# Side-chain swaps in a nanobody against an ImmA/IrrE family metallo-endopeptidase

A binder at this site must reconcile two kinds of chemistry. Acidic side chains, which are costly to bury without a polar partner, lie close to nonpolar helix surfaces and to loops with exposed backbone. The target is an ImmA/IrrE family metallo-endopeptidase, or possibly one domain of it, from an unclassified Candidatus Saccharibacteria organism. The binder is a 119-residue nanobody (VHH). All structures and binding effects here are model predictions, and experiments might show otherwise.

Target sequence: MAATITLSSIVKQLTRDYPRYRFQTGDVFSWSYHSQTITYIDEESPAAVAQLLHETAHAILGHHHYTRDIDLITIERQAWEAAIHQLAPNYNIILTMDDDVVQDALDTYRKWLHARSTCPTCGAVGIETAKHHYHCLLCTGNWRVNEARSCELRRYRK

Starting nanobody: QVQLVESGGGLVQAGGTLKLSCAASGSTSGIQIMAWYRQAPGKQRELVASINKYGGTDYADSVKGRFTISKDNAENTLYLRMNSLKPEDTAVYYCKATAYEGMRLYAYWGQGTQVTVSS

The two are predicted to dock like this:
């Protein structure tokens, strides 16, 4: 029974259980609020199944916008919690917060937040005072950041 | 982005051995899993073997005990050692990587290398 849990079987079951969302293959895992579409990579692996559940969790939770950078990490953690506790049990999938696939995904957001919140002048922690604007808590310097979710971080000291 | 270049394909007699290589370049630090797929004429592409960034491997039943997947992390090169080759192993073999670029997970494919096993 466990040897027959496959990405294709899970996609079929999710499509049946959540007919209001579009499930489609692509070269990325994503949720699009605008198109109500879950995109997944056609890869038969436990990691791919976990990522599919994660994107489906974003859909179920209605994730769309965030206001501050720290909120994005919270949104991602919420999606993993729903994937683990709400979705995985319904499909006989064992998934926990300690699993490598979960922690590797969260680490990309932790690295992203760390890089953008580190003062380029003194290396101390900054706080986001407005969207993409940071203020250093030690040296009182300020900088701006680009979105950097799919490209390299840039920091602008004015 | 990740670029994948396969090599090592060719013509081999049944029972023979062949070693495929896949050199990865670009944003390779984000790679989570690499895999070999194959596609015979008129058939769907199928997973042959995979290796994750922690060294965990998986094999298709049809190749277990005959094929060995491995990765050289220093060279970012994926290997497939194929022993006891059979005519049914004839296919184009593709290298695949699934990797983070930023916070999104993407699939990348090589162009493929032909393996032909003569009876």
């Amino acid at each position: 029974m466990a040897a027959t849990i496959t990405l294709s079987s899970i996609v079929k079951q999710l499509t049946r259980d959540y007919p209001r969302y579009r499930f489609q293959t692509g070269d990325v895992f994503s949720w699009s609020y605008h198109s109500q579409t879950i995109t997944y990579i056609d890869e038969e692996s436990p990691a791919a199944v976990a990522q599919l559940l994660h994107e489906t969790a974003h859909a179920i939770l209605g994730h769309h916008h965030y206001t501050r950078d720290i909120d994005l990490i919270t949104i991602e953690r919420q999606a993993w919690e729903a994937a683990i506790h709400q979705l995985a049990p319904n499909y006989n999938i064992i998934l926990t917060m300690d699993d490598d696939v979960v922690q590797d995904a969260l680490d990309t957001y932790r690295k992203w937040l760390h890089a953008r919140s580190t003062c380029p002048t003194c290396g101390a922690v900054g706080i986001e005072t407005a969207k993409h604007h940071y203020h250093c808590l030690l040296c009182t310097g300020n900088w701006r950041v680009n979105e950097a979710r799919s490209c390299e971080l840039r920091r602008y000291r004015k | 982005q990740v670029q994948l270049v396969e090599s090592g394909g060719g013509l081999v007699q049944a029972g023979g051995t062949l070693k495929l290589s896949c050199a990865a370049s670009g944003s390779t630090s984000g790679i989570q899993i690499m895999a070999w797929y194959r596609q015979a004429p008129g058939k769907q592409r199928e997973l042959v073997a995979s290796i994750n960034k922690y060294g965990g491997t998986d094999y298709a039943d049809s190749v277990k005990g005959r094929f060995t997947i491995s990765k050289d992390n220093a060279e970012n090169t994926l290997y497939l050692r194929m022993n006891s080759l059979k005519p049914e192993d004839t296919a184009v073999y593709y290298c695949k990587a699934t990797a983070y670029e930023g916070m999104r997970l993407y699939a990348y494919w090589g162009q493929g290398t032909q393996v032909t096993v003569s009876s």

Numbering is sequential along each chain and follows no antibody scheme. Every swap is in the binder. Each mutant is made from and compared with the current lead, initially the starting nanobody.

## 1. Thr98Ile/Tyr100Asn/Leu105Lys

Thr98Ile/Tyr100Asn/Leu105Lys is predicted to leave the binder's hold much looser, and is set aside. In the lead's CDR3, Thr98 hydrogen-bonds to target Glu43, while Tyr100 bonds to target Gln51 and rests on Ala105 and Thr108. Binder Leu105 pairs its backbone with target Phe29 and packs against Phe29 and Gln51. The mutant has no reliable placement. It removes hydroxyls, shrinks a ring and puts charge in a packed position, and these effects cannot be separated.

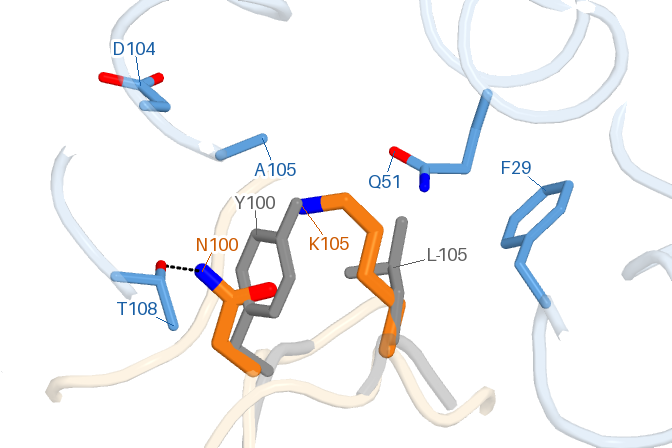
Leu105Lys and Tyr100Asn are shown near target Phe29, Gln51, Ala105 and Thr108, with old side chains gray, new ones orange and target residues blue. Each close-up shows one of several predicted models, with close polar atoms joined by dashes; the text counts only contacts that most of the models share.

## 2. Tyr106Ser

For Tyr106Ser in CDR3, the computed verdict on binding is unfavorable, so the lead stands. The tyrosine lies against target Val28, whereas serine only grazes Asp27, Val28 and Ile41. The bond from binder Tyr100 to target Gln51 also disappears. Serine is probably too small to cover the valine as the ring does.

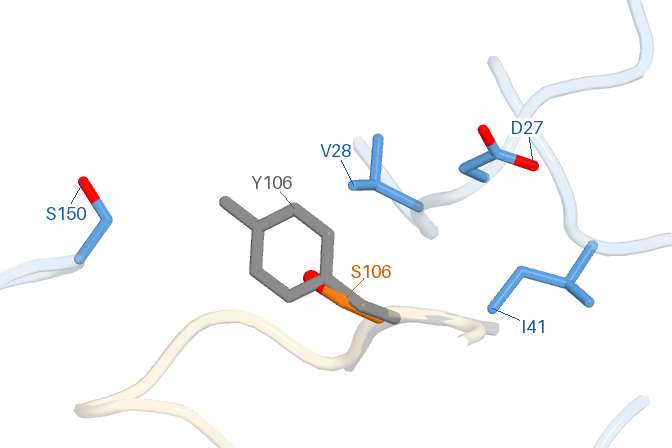
Tyr106Ser is shown with target Asp27, Val28 and Ile41.

## 3. Gln32Ala/Tyr54Asn/Leu105Phe

According to the model, Gln32Ala/Tyr54Asn/Leu105Phe likely diminishes binding sharply, and it is dropped. In the lead, CDR1 Gln32 just reaches target Asp104, and CDR2 Tyr54 lies against target Asp100 and Asp104, hydrogen-bonding to the latter. The mutant's position on the target is uncertain. A ring at CDR3 position 105 might crowd target Phe29 and Gln51, but no swap is isolated.

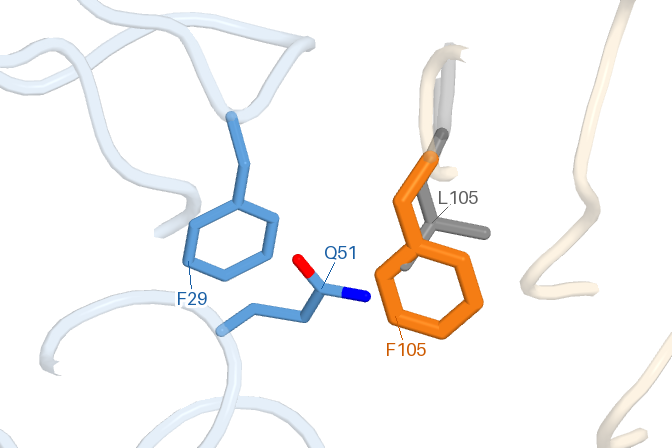
Leu105Phe is shown with target Phe29 and Gln51.

## 4. Tyr100Phe/Arg104Asn/Tyr106Leu

Predicted affinity for Tyr100Phe/Arg104Asn/Tyr106Leu is severely compromised, and the lead is kept. Within CDR3, the mutant removes the hydroxyl that bonds to target Gln51 and replaces both side chains that lie on target Val28. No dependable complex emerges. Uncovering the valine is a plausible cause, although the individual contributions are unknown.

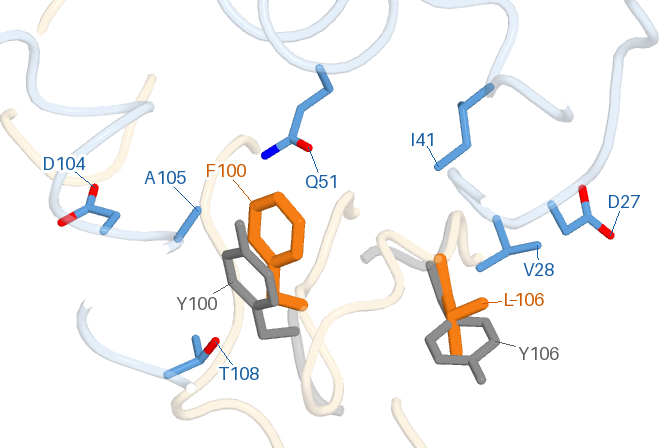
Tyr100Phe and Tyr106Leu are overlaid on the earlier design's pose, near target Val28, Gln51, Ala105 and Thr108.

## 5. Gly102Pro

Gly102Pro is expected to tighten the binder's hold, and this mutant becomes the current lead. The CDR3 glycine has only glancing contact with target Thr108 and Arg149, while proline packs against Arg149 and Ser150. Its ring adds nonpolar surface and restricts the backbone, which may lower the cost of ordering the loop. The gain comes despite loss of the bond between binder Tyr100 and target Gln51, suggesting that this bond is dispensable.

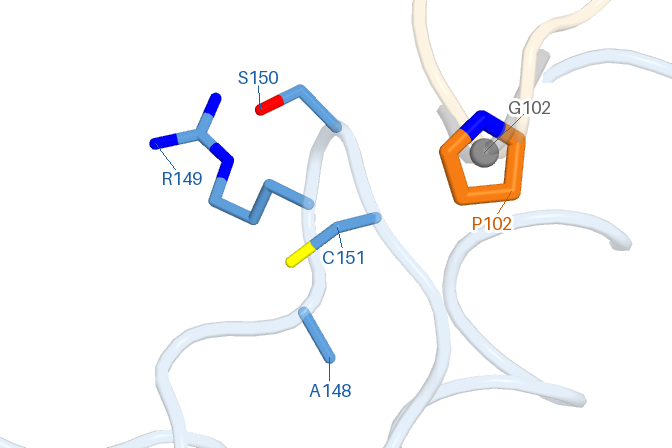
Gly102Pro is shown with target Arg149 and Ser150.

## 6. Thr98Ile

The modelled effect of Thr98Ile on binding is unfavorable, and threonine stays. This CDR3 residue trades its hydrogen bond to target Glu43 for packing against Ile41 and Glu43. Binder framework residue Tyr37 gains a bond to the same glutamate, apparently without making up the loss. The carboxylate seems better served by a neighboring hydroxyl than by hydrocarbon.

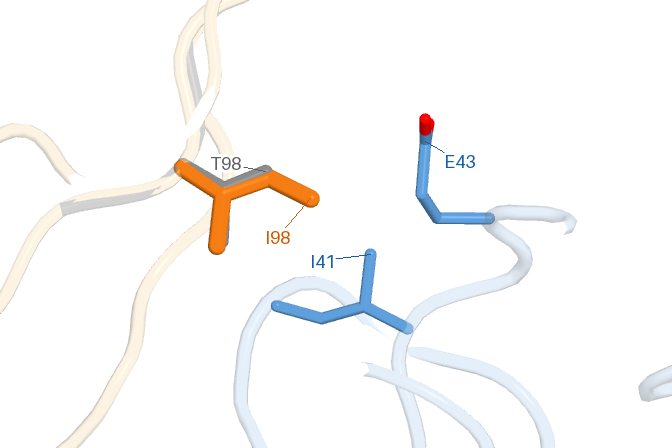
Tyr-free swap Thr98Ile is shown with target Ile41 and Glu43.

## 7. Tyr106Glu

The model indicates that Tyr106Glu likely weakens binding greatly, so it is not retained. The CDR3 ring that covers target Val28 is gone, and the mutant cannot be placed with confidence. Glutamate suits a nonpolar patch poorly and may also be repelled by target Asp27, which could explain why it fares worse than serine.

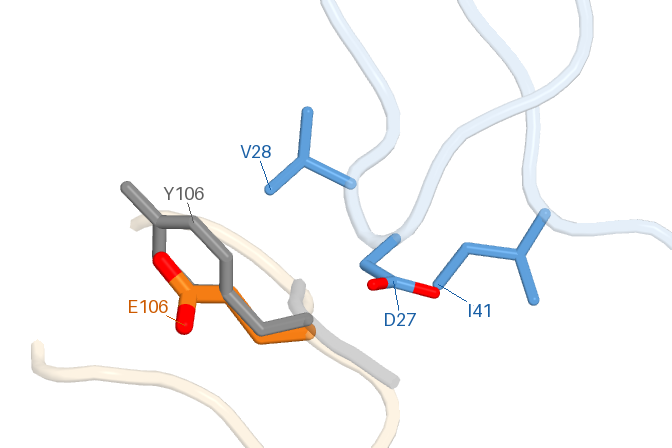
Tyr106Glu is shown with target Asp27, Val28 and Ile41.

## 8. Tyr54Asp

With Tyr54Asp, computed affinity is compromised, and the lead is unchanged. The CDR2 tyrosine rests on target Asp100 and hydrogen-bonds to Asp104. Aspartate loses these interactions and brings its negative charge close to target Asp100. Repulsion from this acidic helix is a likely contributor.

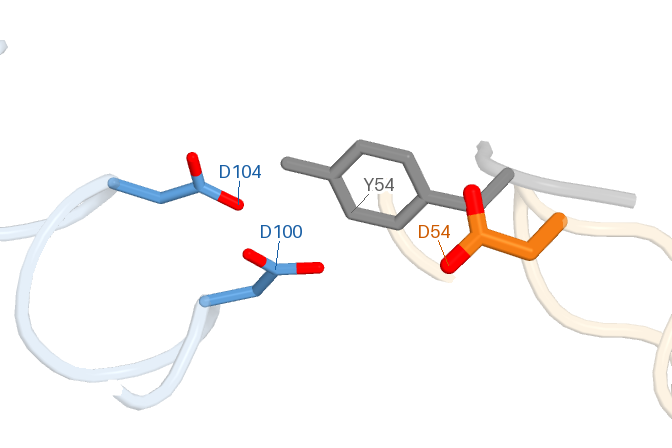
Tyr54Asp is shown with target Asp100 and Asp104.

## 9. Lys96Ala

Lys96Ala loosens the predicted hold considerably and is discarded. The lysine, at the base of CDR3, forms a salt bridge with target Glu43. Alanine has neither the reach nor the charge to replace it, and the mutant finds no trustworthy binding position. The ion pair appears to help anchor the nanobody.

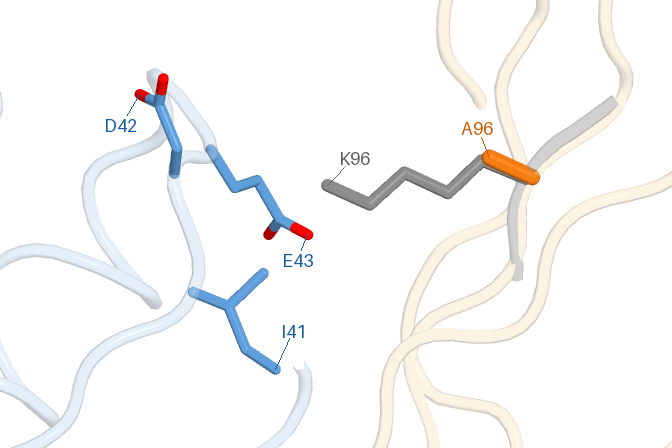
Lys96Ala is overlaid on the earlier design's pose, beside target Ile41, Asp42 and Glu43.

## 10. Met103Ile

For Met103Ile, the predicted effect on binding is essentially neutral, and the lead keeps methionine. Both side chains pack from CDR3 against target Thr108, Tyr109, Trp112 and Arg149. An added contact between binder Tyr106 and target Ser150 brings no clear benefit. This largely nonpolar pocket seems to accept either a flexible or a branched side chain of similar size.

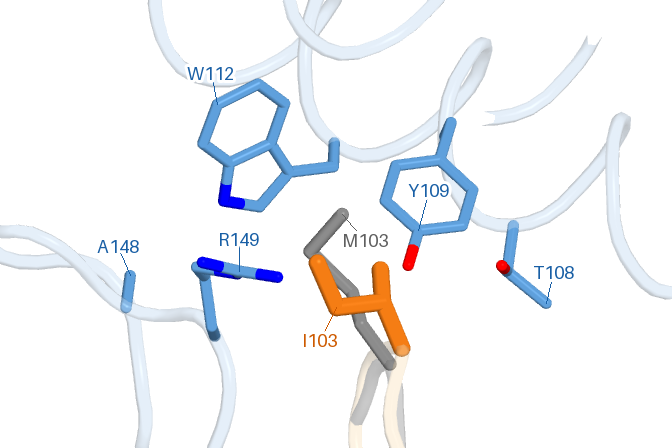
Met103Ile is shown with target Thr108, Tyr109, Trp112 and Arg149.

## 11. Tyr100Leu

By the model's estimate, Tyr100Leu likely diminishes binding, so it is set aside. Leucine keeps the CDR3 contacts with target Ala105 and Thr108 and adds Asp104, but its neighbors rearrange. Binder Tyr54 moves its hydrogen bond from target Asp104 to Asp100, and binder Pro102 leaves target Ser150. Binder Met103 exchanges target Thr108 for Leu72, while binder Thr98 gains packing on target Glu43. A flat ring may seat the loop better, though these mixed changes give no single explanation.

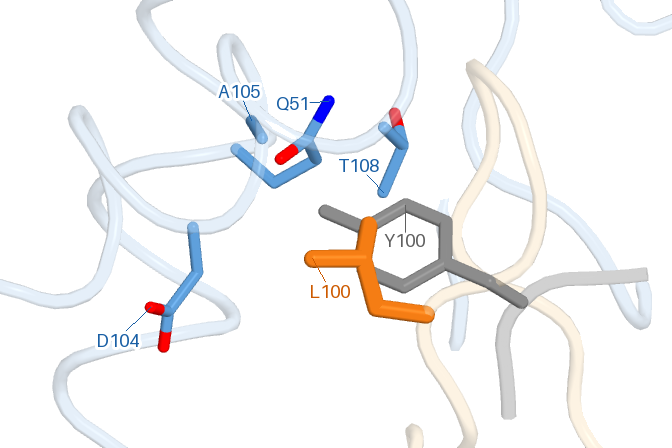
Tyr100Leu is shown with target Gln51, Asp104, Ala105 and Thr108.

## 12. Ala107Glu

Expected affinity for Ala107Glu is heavily compromised, and alanine is retained. This CDR3 residue makes a backbone hydrogen bond with target Asp27 and fits against Asp27 and Ile41. The mutant yields no convincing complex. Glutamate probably brings too much bulk, and a like charge, to a close contact flanked by acidic residues.

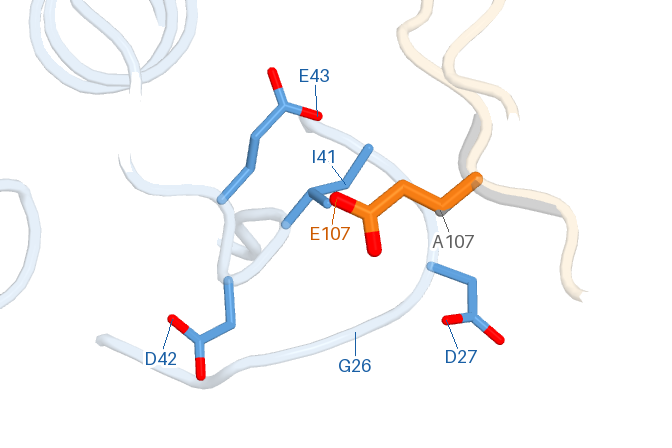
Ala107Glu is overlaid on the earlier design's pose, near target Asp27, Ile41, Asp42 and Glu43.

## 13. Gln32His/Lys53His/Tyr106Asn

Gln32His/Lys53His/Tyr106Asn leaves the modelled hold far looser and is not carried forward. CDR1 Gln32 makes little contact in the lead, but CDR2 Lys53 forms a salt bridge with target Asp104 and CDR3 Tyr106 covers target Val28. The mutant's placement is unresolved. Histidine, mostly uncharged at neutral pH, is a poor substitute for lysine, although losing the tyrosine ring could account for much of the decline.

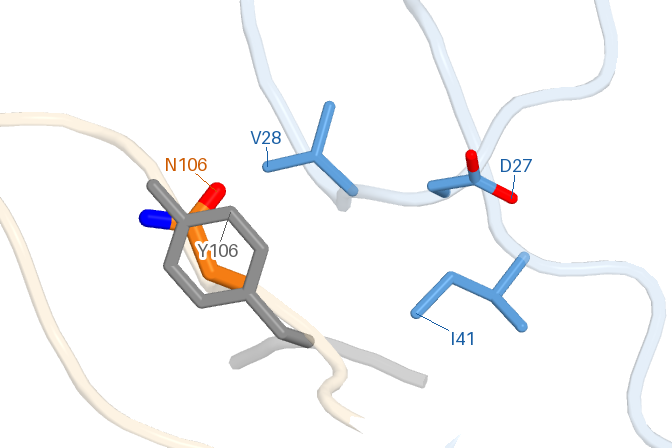
Tyr106Asn is shown with target Asp27, Val28 and Ile41.

## 14. Met103Phe

The computed call on Met103Phe is favorable for binding, and it joins Gly102Pro in the current lead. Phenylalanine keeps the CDR3 contacts with target Tyr109, Trp112 and Arg149, gives up Thr108, and extends to Leu72, Ile73 and Glu76. The larger ring probably fills the space between these helices more completely than methionine or isoleucine. Binder Pro102 shifts from target Arg149 and Ser150 to Trp112. Binder Gln32 and Thr98 also gain packing on target Ala47 and Glu43, respectively.

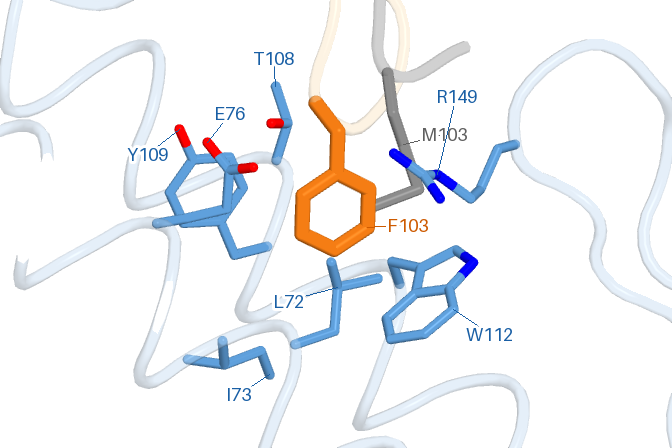
Met103Phe is shown with target Leu72, Ile73, Glu76, Tyr109, Trp112 and Arg149.

## 15. Ile33Thr/Tyr54Asn/Tyr100Phe

According to the model, Ile33Thr/Tyr54Asn/Tyr100Phe likely enhances binding, and all three swaps enter the current lead. In CDR1, Ile33 merely brushes target Glu43, whereas threonine packs against it and donates a hydrogen bond. In CDR2, asparagine largely gives up the tyrosine's contact with target Asp100. In CDR3, Tyr100 rests on target Gln51 and Ala105, while phenylalanine lies along Val101, Asp104, Ala105 and Thr108.

Another donor to the glutamate and fuller coverage of the helix are both plausible benefits, but credit cannot be assigned. Tyr54Asn and Tyr100Phe also occur in mutants 3 and 4, so a poor combination need not rule out each of its members.

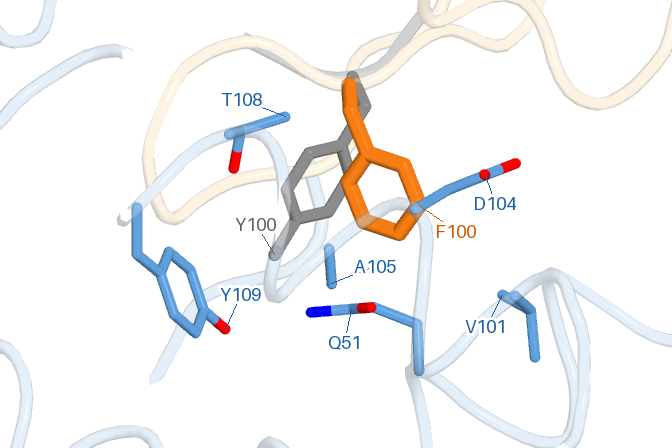
Tyr100Phe is shown with target Gln51, Val101, Asp104, Ala105 and Thr108.

## 16. Gln32Ser/Thr33Ser/Phe100Tyr

Predicted affinity for Gln32Ser/Thr33Ser/Phe100Tyr is strongly compromised, and the lead stands. CDR1 Gln32 now packs on target Ala47 and hydrogen-bonds to Asp104, but serine makes no lasting contact. Binder Ser33 keeps the bond to target Glu43 without the threonine's packing. CDR3 Tyr100 bonds to target Gln51 and loses Val101. Shortening the CDR1 side chains may matter as much as restoring the hydroxyl, since the swaps are not tested separately.

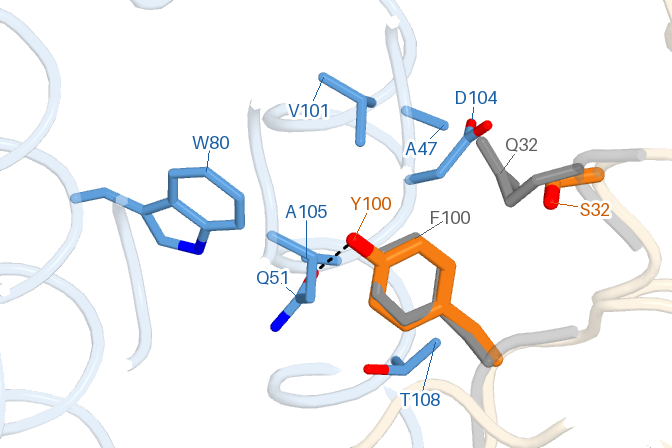
Phe100Tyr and Gln32Ser are shown with target Ala47, Gln51, Val101 and Asp104.

## 17. Lys96Ser

Lys96Ser is computed to loosen the hold greatly, so lysine stays. The salt bridge from CDR3 to target Glu43 vanishes, and serine finds no stable partner. Binder Thr98 loses packing on target Glu43, binder Pro102 leaves target Trp112, and binder Phe103 trades target Leu72 for Thr108. Taken with the alanine mutant, this suggests that the position needs the lysine's length and charge.

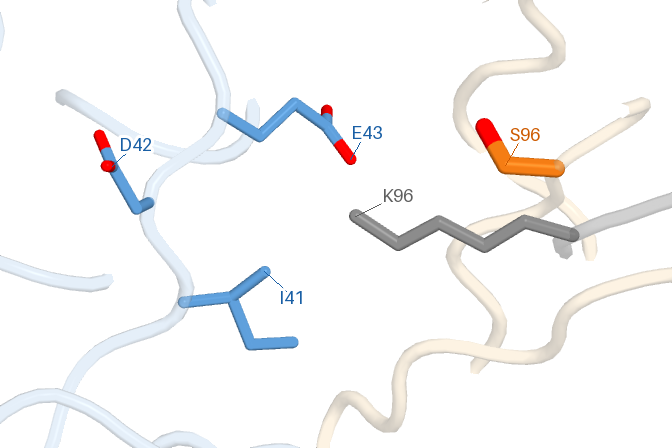
Lys96Ser is shown with target Ile41, Asp42 and Glu43.

## 18. Leu105Tyr

The predicted effect of Leu105Tyr on binding is highly unfavorable, and leucine is kept. Tyrosine preserves the CDR3 backbone bond to target Phe29 and the packing on Phe29 and Gln51, while binder Thr98 gains contact with target Ile41. These contacts do not explain the decline. The larger, more polar side chain may simply fit the space less well.

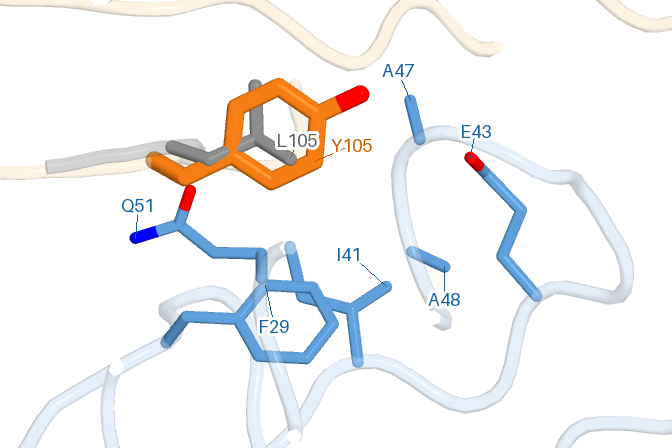
Leu105Tyr is shown with target Phe29, Ala47 and Gln51.

## The final design and the target's preferences

The best design is mutant 15, which carries Ile33Thr/Tyr54Asn/Tyr100Phe/Gly102Pro/Met103Phe. It is predicted to bind far better than the starting nanobody, with a confidently modelled interface.

Final nanobody: QVQLVESGGGLVQAGGTLKLSCAASGSTSGIQTMAWYRQAPGKQRELVASINKNGGTDYADSVKGRFTISKDNAENTLYLRMNSLKPEDTAVYYCKATAFEPFRLYAYWGQGTQVTVSS

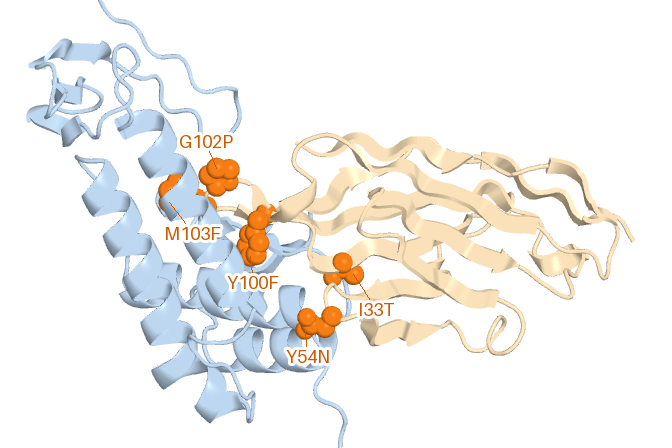
The whole final complex is shown with the target pale blue, the binder pale orange and side chains that differ from the start as orange spheres.

The predictions favor positive charges and hydrogen-bond donors opposite the target's carboxylates. Target Glu43 is met by binder Lys96, Thr98 and Thr33, with the clearest evidence for the lysine and Thr98. Target Asp104 is met by binder Lys53 and Gln32, whose separate contributions are untested.

On the nonpolar surfaces, the predictions favor rings. Binder Phe103 fills the pocket lined by target Leu72, Ile73, Tyr109 and Trp112, with proline beside it at binder position 102. An aromatic residue at binder position 100 covers the helix around target Ala105. Along the loop from target Asp27 to Phe29, the preferred binder residues are leucine at 105 and alanine at 107, both paired through their backbones, and tyrosine at 106 over target Val28.

The predictions argue against acidic residues at binder positions 54, 106 and 107, shortening Lys96 or Tyr106, and replacing the Thr98 hydroxyl with hydrocarbon. Added bulk is favored only selectively: an aromatic ring improves modelled binding at binder position 103, whereas every mutant with one at 105 fares much worse.